# A minibinder against an MmyB-like regulator domain

The starting design is a 68-residue minibinder that lays a strand along a strand of its target, with helices packed alongside. The target is an MmyB-like transcription regulator ligand binding domain-containing protein from Actinomycetes. All structures and binding effects described here are computed, not measured.

Target sequence: MLDALSRALRLDADQEMHLYRLARVVPSARGSSARESVSPTLLQLMDTYDSTPAFVLNRTLDILACNRLAEALFSPFTAADNLLRMVFTDPAGASFYAEWHRAAQATVATLRLAVGHDPNDARLTQLVNELSVASPAFRQYWEEGQVRGKTLDAKELVHPDVGTLSLTFQAFDVRDKPGQQLVIYQAEPGSPSDQALKLLGSLTATRDRERRDVEASSTD

Starting binder: SSEEEMAEMMRQMFPSVYNGDGSISIPLDFDEDGDGDDSQETPKMFFEFMELYFSMTREERKELLESL

Structure prediction before any mutation:
Amino acid sequence: MLDALSRALRLDADQEMHLYRLARVVPSARGSSARESVSPTLLQLMDTYDSTPAFVLNRTLDILACNRLAEALFSPFTAADNLLRMVFTDPAGASFYAEWHRAAQATVATLRLAVGHDPNDARLTQLVNELSVASPAFRQYWEEGQVRGKTLDAKELVHPDVGTLSLTFQAFDVRDKPGQQLVIYQAEPGSPSDQALKLLGSLTATRDRERRDVEASSTD
Amino acid sequence: SSEEEMAEMMRQMFPSVYNGDGSISIPLDFDEDGDGDDSQETPKMFFEFMELYFSMTREERKELLESL
């Protein structure tokens, strides 16, 4: 699972060894739009696919889109907009990732692959600088340079509403958007995690109804 | 591994999303010109397959692979 993600993101891994030392980023990486988009058809399909968490990542681990269940899964975070921020700077990260050290190592290793792809990427430079200032732990993992990806087949997450979730993820390249991947978390059918995901979906639907009911009554 | 099982299943069921290097690509290059080419069918079929695949236990997935 992580092997597919690592494999897709490691296209230039041999070139990367020299590039991660380049803290000097050229500011001339404005050749394309600063904002990255997800195909409207993919967004539409993700909205109808609600049986397991699904979301879209780019090379710098920005979360570009989530389906409803992924939004529910990430609800403990202040802003679920980048996996590195979620691991290293968001207050929820230490509780959400049961094996936090593995999540930290995996997200940093993935970010290093992005250096090999485009060392002049302005988003990459901005993100590395931001995280290095905000997190001594990120600096330490970044400087250690260990990317021997011991890939987990399962990821243990902790959600305050439903408890522990043992999930396996699958990652798929988006053909028309190089560097974008659709990620799907999956629980073994019939397992406690499968039941917990269903509960999470039900709780979110109930919360959405209650919020709408409060908004409707507040104008009276 | 679960990734190798998924890749083999994709190779058999949806060769158009299989890249040949072991990776899998979603064909999200939707051309909506409508010239009788239903390019949106494959992405919908991909999601329907994933929903089916993730509803199966590991033993059921292995049995399906052997039947191909």

The binder's I24 and I26 pair backbones with the target's D173 and rest against its F172. From the binder's second helix, F46 also meets F172, while F47 lies on a nonpolar target patch of L42, L45, M46, Y49 and L182. Every mutation is in the binder, and each mutant is compared with the reference, the best design so far.

## M6L + I24W + F47K

Binder M6 touches target Q170, I24 rests on F172, and F47 covers the nonpolar patch. What happens when all three change?

The mutant ranks worse and cannot be placed reliably on the target. Putting a charged lysine on the nonpolar patch is a plausible cause, though no mutation is isolated.

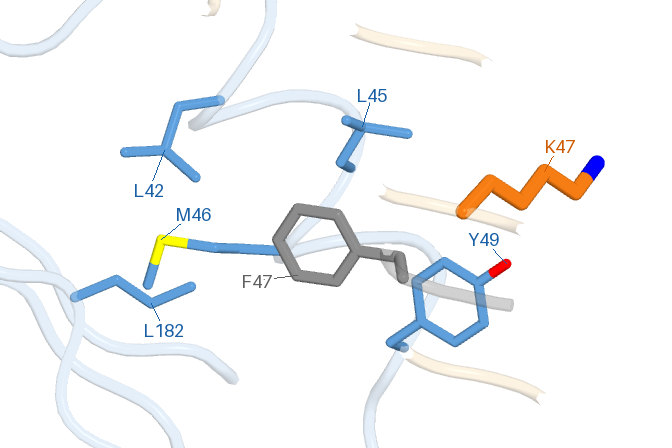
Binder F47K beside target L42, L45, M46, Y49 and L182, with the old side chain gray, the new one orange and target residues blue. In every panel, a dashed line is a polar contact in that particular model; the text goes by what most predictions agree on, which may be fewer bonds.

## F54A

Binder F54 lies against target I184 and Q186. What does trimming it to alanine do?

This is predicted to strengthen binding, and the mutant becomes the reference. A54 only grazes target Y49, S51, T52 and Q186. Binder M50 moves from target F172 to Y49, while binder F46 gains I184 and M10 gains F172. Removing the ring may let the helix settle more comfortably.

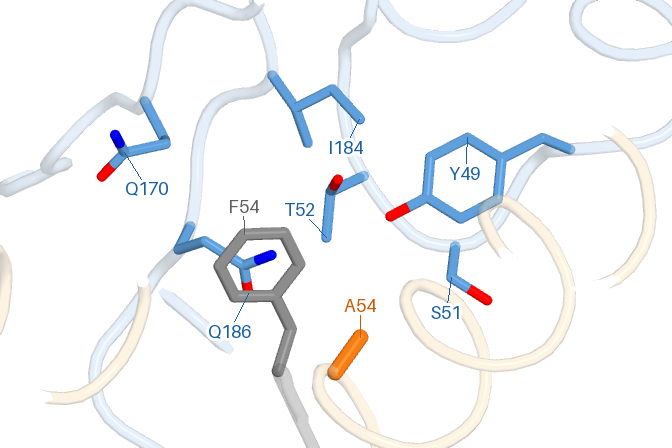
Binder F54A among target Y49, S51, T52, I184 and Q186.

## M6R + F46M + Y53Q

Binder M6 meets target Q170, F46 sits against F172, L182 and I184, and Y53 leans on Q186. How do their replacements fare?

By the model, the mutant is far less likely to bind, and its placement is uncertain. Losing two aromatic rings may undermine the helix's packing, but M6R could also contribute.

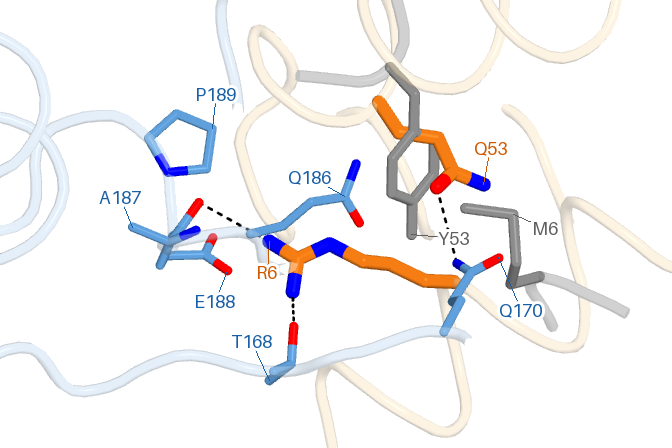
Binder M6R and Y53Q near target Q170, Q186 and E188.

## S25T + P27D + F46N

Binder S25 and P27 just brush target D173 and R175, respectively, while F46 packs on F172, L182 and I184. What follows from making these changes together?

The mutant ranks much lower, with no dependable binding position. Suspicion falls on F46N, which offers a small polar amide to nonpolar partners, although the other mutations are not cleared.

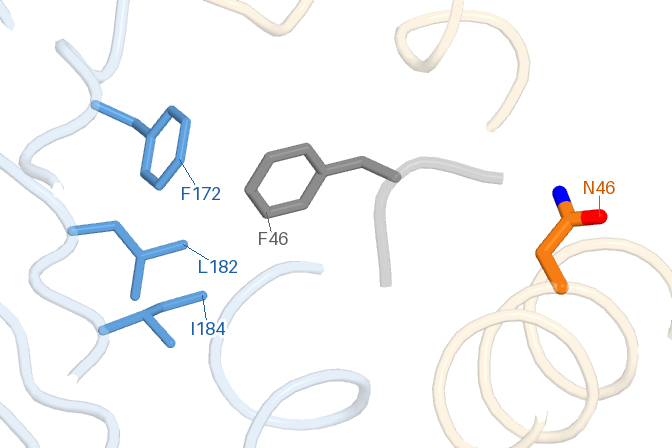
Binder F46N, overlaid on the reference pose, with target F172, L182 and I184.

## I26L

Binder I26 packs against target F172 and pairs backbones with D173. Does moving its side-chain branch matter?

The result is a poorer predicted binder. L26 makes backbone hydrogen bonds with target D173 and R175 but no longer packs on F172. In this setting, the added pairing apparently does not repay the lost packing.

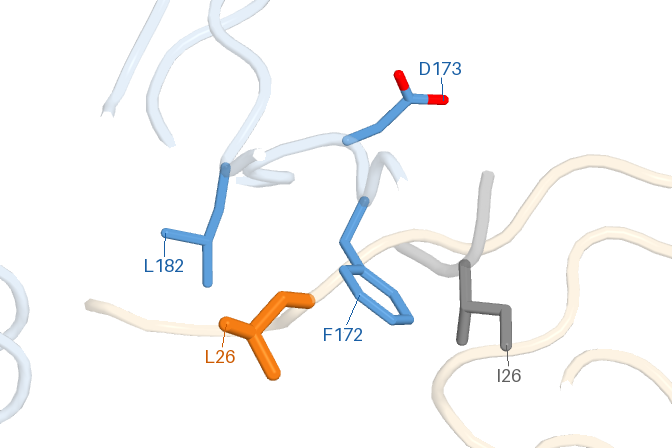
Binder I26L near target F172, D173 and L182, with the old binder overlaid on the new pose.

## P27Q + F30N + T57Y

Binder P27 and T57 lightly touch target R175 and P189, respectively. F30 rests on target T41, and its backbone hydrogen-bonds to D176. How does this combination rank?

It ranks far worse, and no trustworthy complex emerges. Losing the F30 ring or the proline's stiffness might unsettle the loop, but the effects cannot be separated from T57Y.

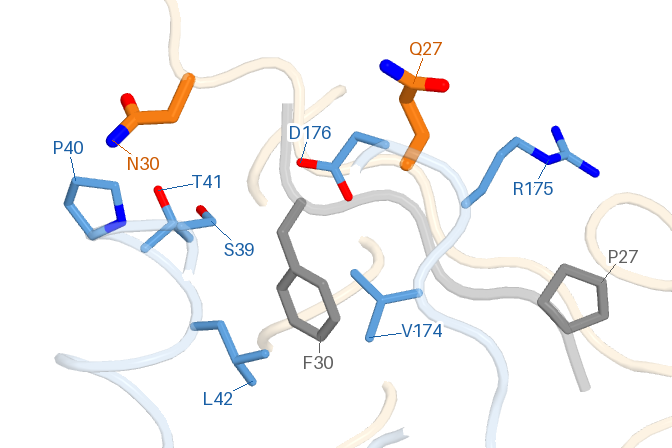
Binder F30N and P27Q, overlaid on the reference pose, near target T41, R175 and D176.

## F30E

What if binder F30, with its ring on target T41 and its backbone bonded to D176, is the only residue changed, this time to glutamate?

Predicted binding weakens sharply, and the pose becomes unreliable. In this reference the loop may depend on the ring's packing, and another negative charge near target D176 may add to the cost.

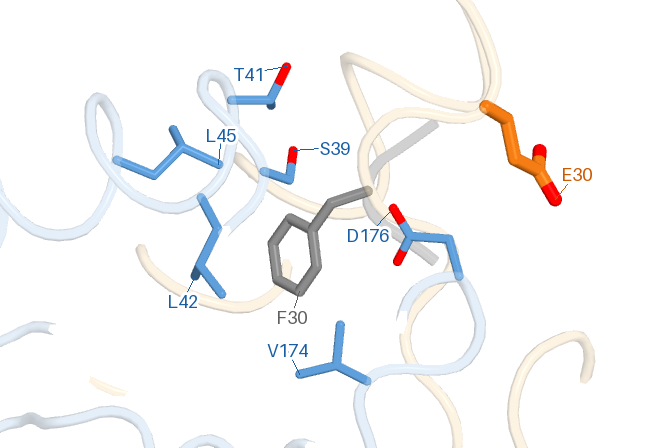
Binder F30E, overlaid on the reference pose, near target S39, T41 and D176.

## E3L + F47M + A54H

Binder E3 touches target L152, F47 covers the nonpolar patch, and A54 skims Y49, S51, T52 and Q186. What comes of replacing them?

The mutant is a much poorer predicted binder, without a well-defined position. Methionine may cover the patch less well than a flat ring, and histidine returns bulk to position 54; neither idea is tested alone.

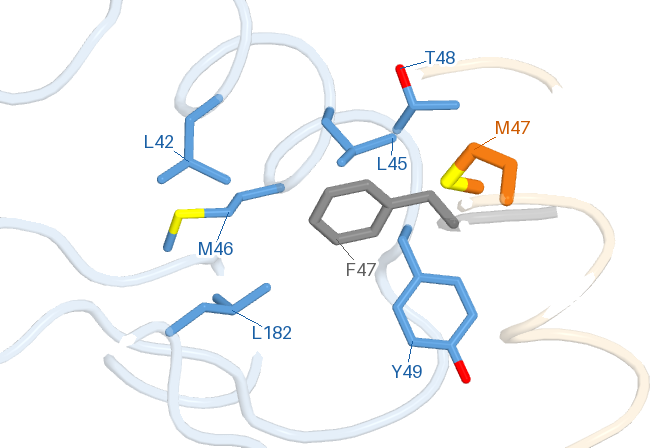
Binder F47M against target L42, L45, M46, Y49 and L182.

## I24T

In the reference, binder I24 makes only light contact with target Q170 and A171. What does a smaller, more polar residue do here?

It ranks lower. T24 grazes only target A171, and binder Y53 leaves Q186, although binder S2 gains a hydrogen bond to E188. Threonine may offer too little nonpolar surface, but the small local change explains the result only partly.

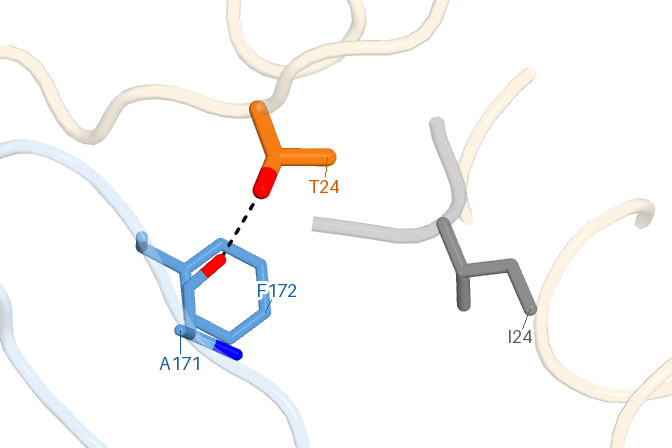
Binder I24T beside target A171 and F172, with the old binder overlaid on the new pose.

## I24W + I26L + F30E

Binder I24 brushes target Q170 and A171, I26 contacts F172 and D173, and F30 contacts T41 and D176. How do three previously tried mutations behave in one mutant?

Together they rank better, and all three join the reference. The binder shifts: W24 packs on target F172 and pairs backbones with D173, L26 pairs with D173 and R175, and E30 just reaches D176. Binder S25 gains contact with D173, while M10 loses its packing on F172.

I26L and F30E each ranked worse alone, so context matters. Tryptophan may supply the F172 packing that leucine gives up, though I24W is never tested by itself.

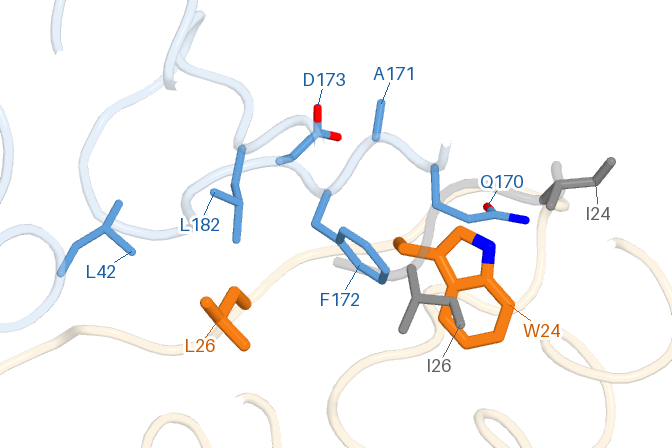
Binder I26L and I24W near target A171, F172 and D173, with the old binder overlaid on the new pose.

## P43A + M50V + A54Y

Binder P43 grazes target L45, M50 packs against Y49 and I184, and A54 skims the surface around Q186. What is the effect of redistributing bulk along this helix?

The model finds binding far less likely. A43 still grazes target L45, but V50 has no consistent partner. Y54 hydrogen-bonds to target Q186 and packs on it and P189, while binder Y53 loses Q186. New contacts, including some elsewhere, seem not to offset the shorter reach at 50 or possible crowding at 54.

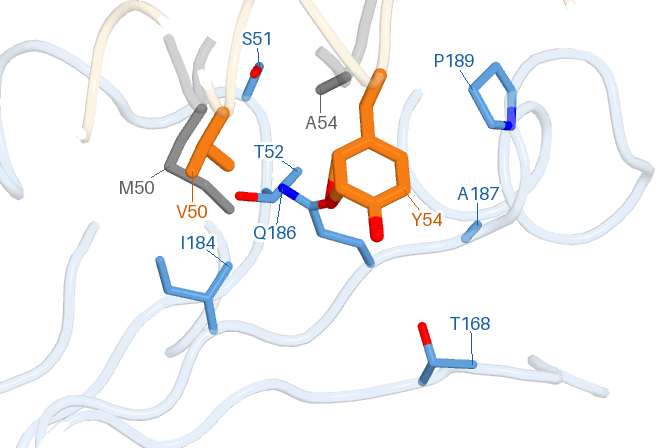
Binder A54Y and M50V near target I184, Q186 and P189.

## E3G + E51A + M56F

Binder E3 lies on target T168, E51 lies on Y49, and M56 barely reaches P189. Where does this mutant rank?

It falls below the reference. G3 loses steady contact with the target, while A51 and F56 keep their predecessors' partners. Glycine might also loosen the first helix, but the contacts identify no clear cause.

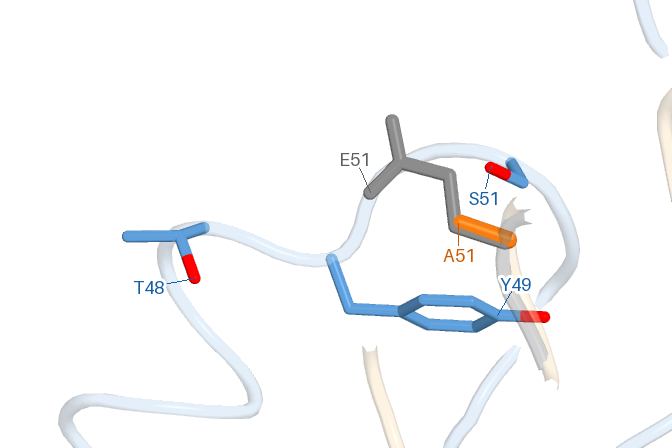
Binder E51A beside target T48, Y49 and S51.

## E3T + S16E + V17A

Binder E3 rests on target T168, the S16 backbone hydrogen-bonds to R175, and V17 packs against F172. How does the complex respond?

The mutant ranks far lower, and the pose shifts. T3 only brushes target T168 and Q170, E16 keeps the backbone bond, and A17 trades F172 for a faint touch on R175. Binder M10 regains F172, but S25 and P27 lose their packing, and E51 approaches the like-charged target D50. Reduced support around the paired strand may contribute.

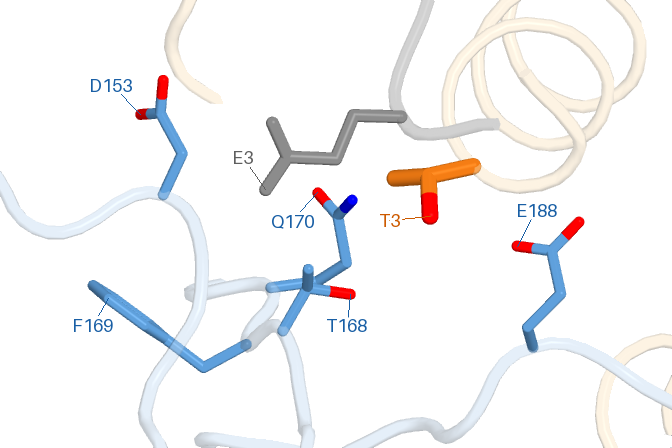
Binder E3T near target T168, Q170 and E188.

## M10D + V17T + A54G

Binder M10 grazes target F172, V17 packs on it, and A54 lightly meets Y49, S51, T52 and Q186. What do two polar residues and a glycine bring?

They are predicted to weaken binding greatly, leaving no reliable pose. Polar groups may suit the surroundings of F172 poorly, and glycine may destabilize the helix; their shares are unknown.

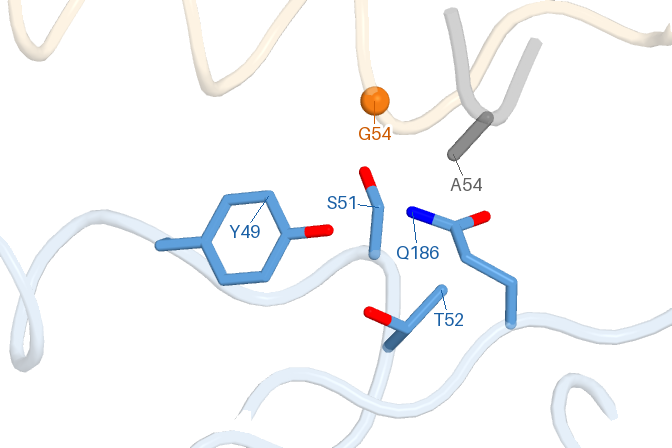
Binder A54G, overlaid on the reference pose, with target Y49, S51, T52 and Q186.

## P27D + D29G + P43A

Binder P27 packs on target R175, D29 sits near the like-charged D176, and P43 grazes L45. What happens when the loop's charge is moved and both prolines go?

This mutant is a better predicted binder and becomes the reference. D27 keeps the contact with target R175, though it too lies near D176, and A43 still grazes L45. The backbones of binder G29 and L28 now hydrogen-bond to D176, L28 gains S39, and binder N19 hydrogen-bonds to R175. A more flexible loop may fit this edge better, but no single mutation can be credited.

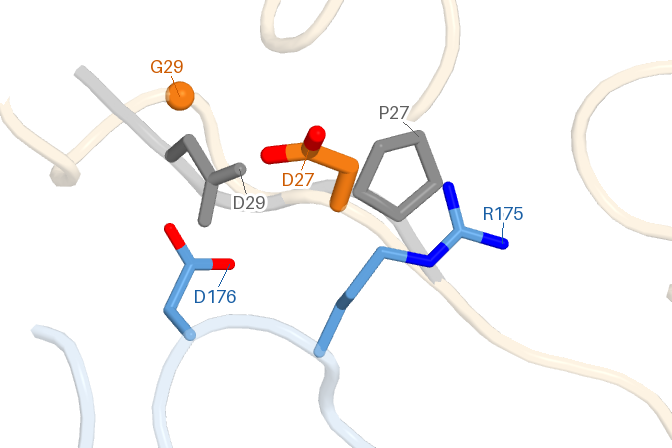
Binder P27D and D29G beside target R175 and D176.

## Q40L + K44L + R61Q

Binder Q40 brushes target T41, K44 lies on L45, and R61 lies on P189. How does a less charged, more nonpolar surface fare?

It ranks much worse. Binder L40 packs on target Q44 and L45, and binder L44 on L45 and T48. However, the pose shifts, bringing binder Q61 to target L2 and the first helix to L5 and R7. The N19 bond to target R175 and L28's contact with S39 disappear. The mutations may favor a placement that suits the loop less well.

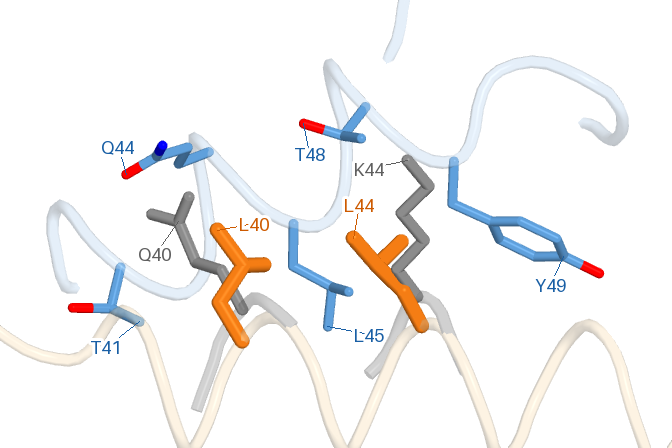
Binder K44L and Q40L near target T41, Q44, L45 and T48, with the old binder overlaid on the new pose.

## The best design and what the target favors

The best design carries I24W + I26L + P27D + D29G + F30E + P43A + F54A. It ranks far better than the start, with a confidently predicted interface.

Final binder: SSEEEMAEMMRQMFPSVYNGDGSWSLDLGEDEDGDGDDSQETAKMFFEFMELYASMTREERKELLESL

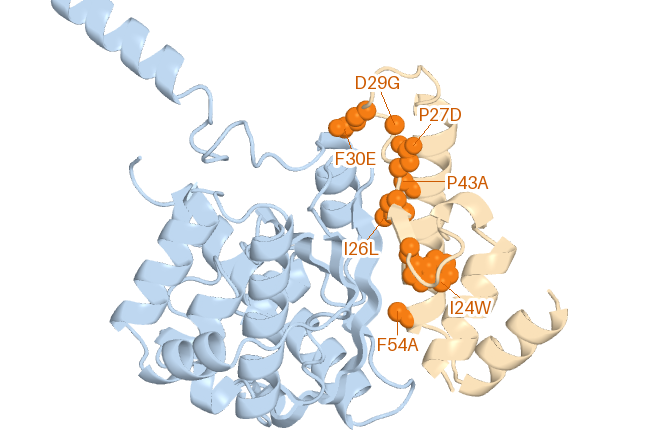
The final complex, with the target pale blue, the binder pale orange and the side chains that differ from the start as orange spheres.

The predictions favor a binder strand whose positions 24 and 26 pair backbones with target D173 and R175, with nonpolar side chains around F172, here binder V17, W24 and F46. On the second helix, they favor aromatic F47 on the nonpolar patch, a long side chain at 50 reaching target Y49 and I184, Y53 against Q186, and a small alanine at 54.

The edges suit polar partners. The binder's loop offers backbone hydrogen bonds to target D176, and in the final design binder E30 bonds to S39 and T41, N19 to R175 and E51 to S51, while R58 forms a salt bridge with E188.

The predictions disfavor replacing binder F46 or F47, shrinking V17 or M50, restoring bulk at 54, and adding leucines at 40 and 44, though most of this evidence comes from combined mutations. Leucine at 26 and glutamate at 30 are best not introduced alone: they are favored here only together and alongside W24.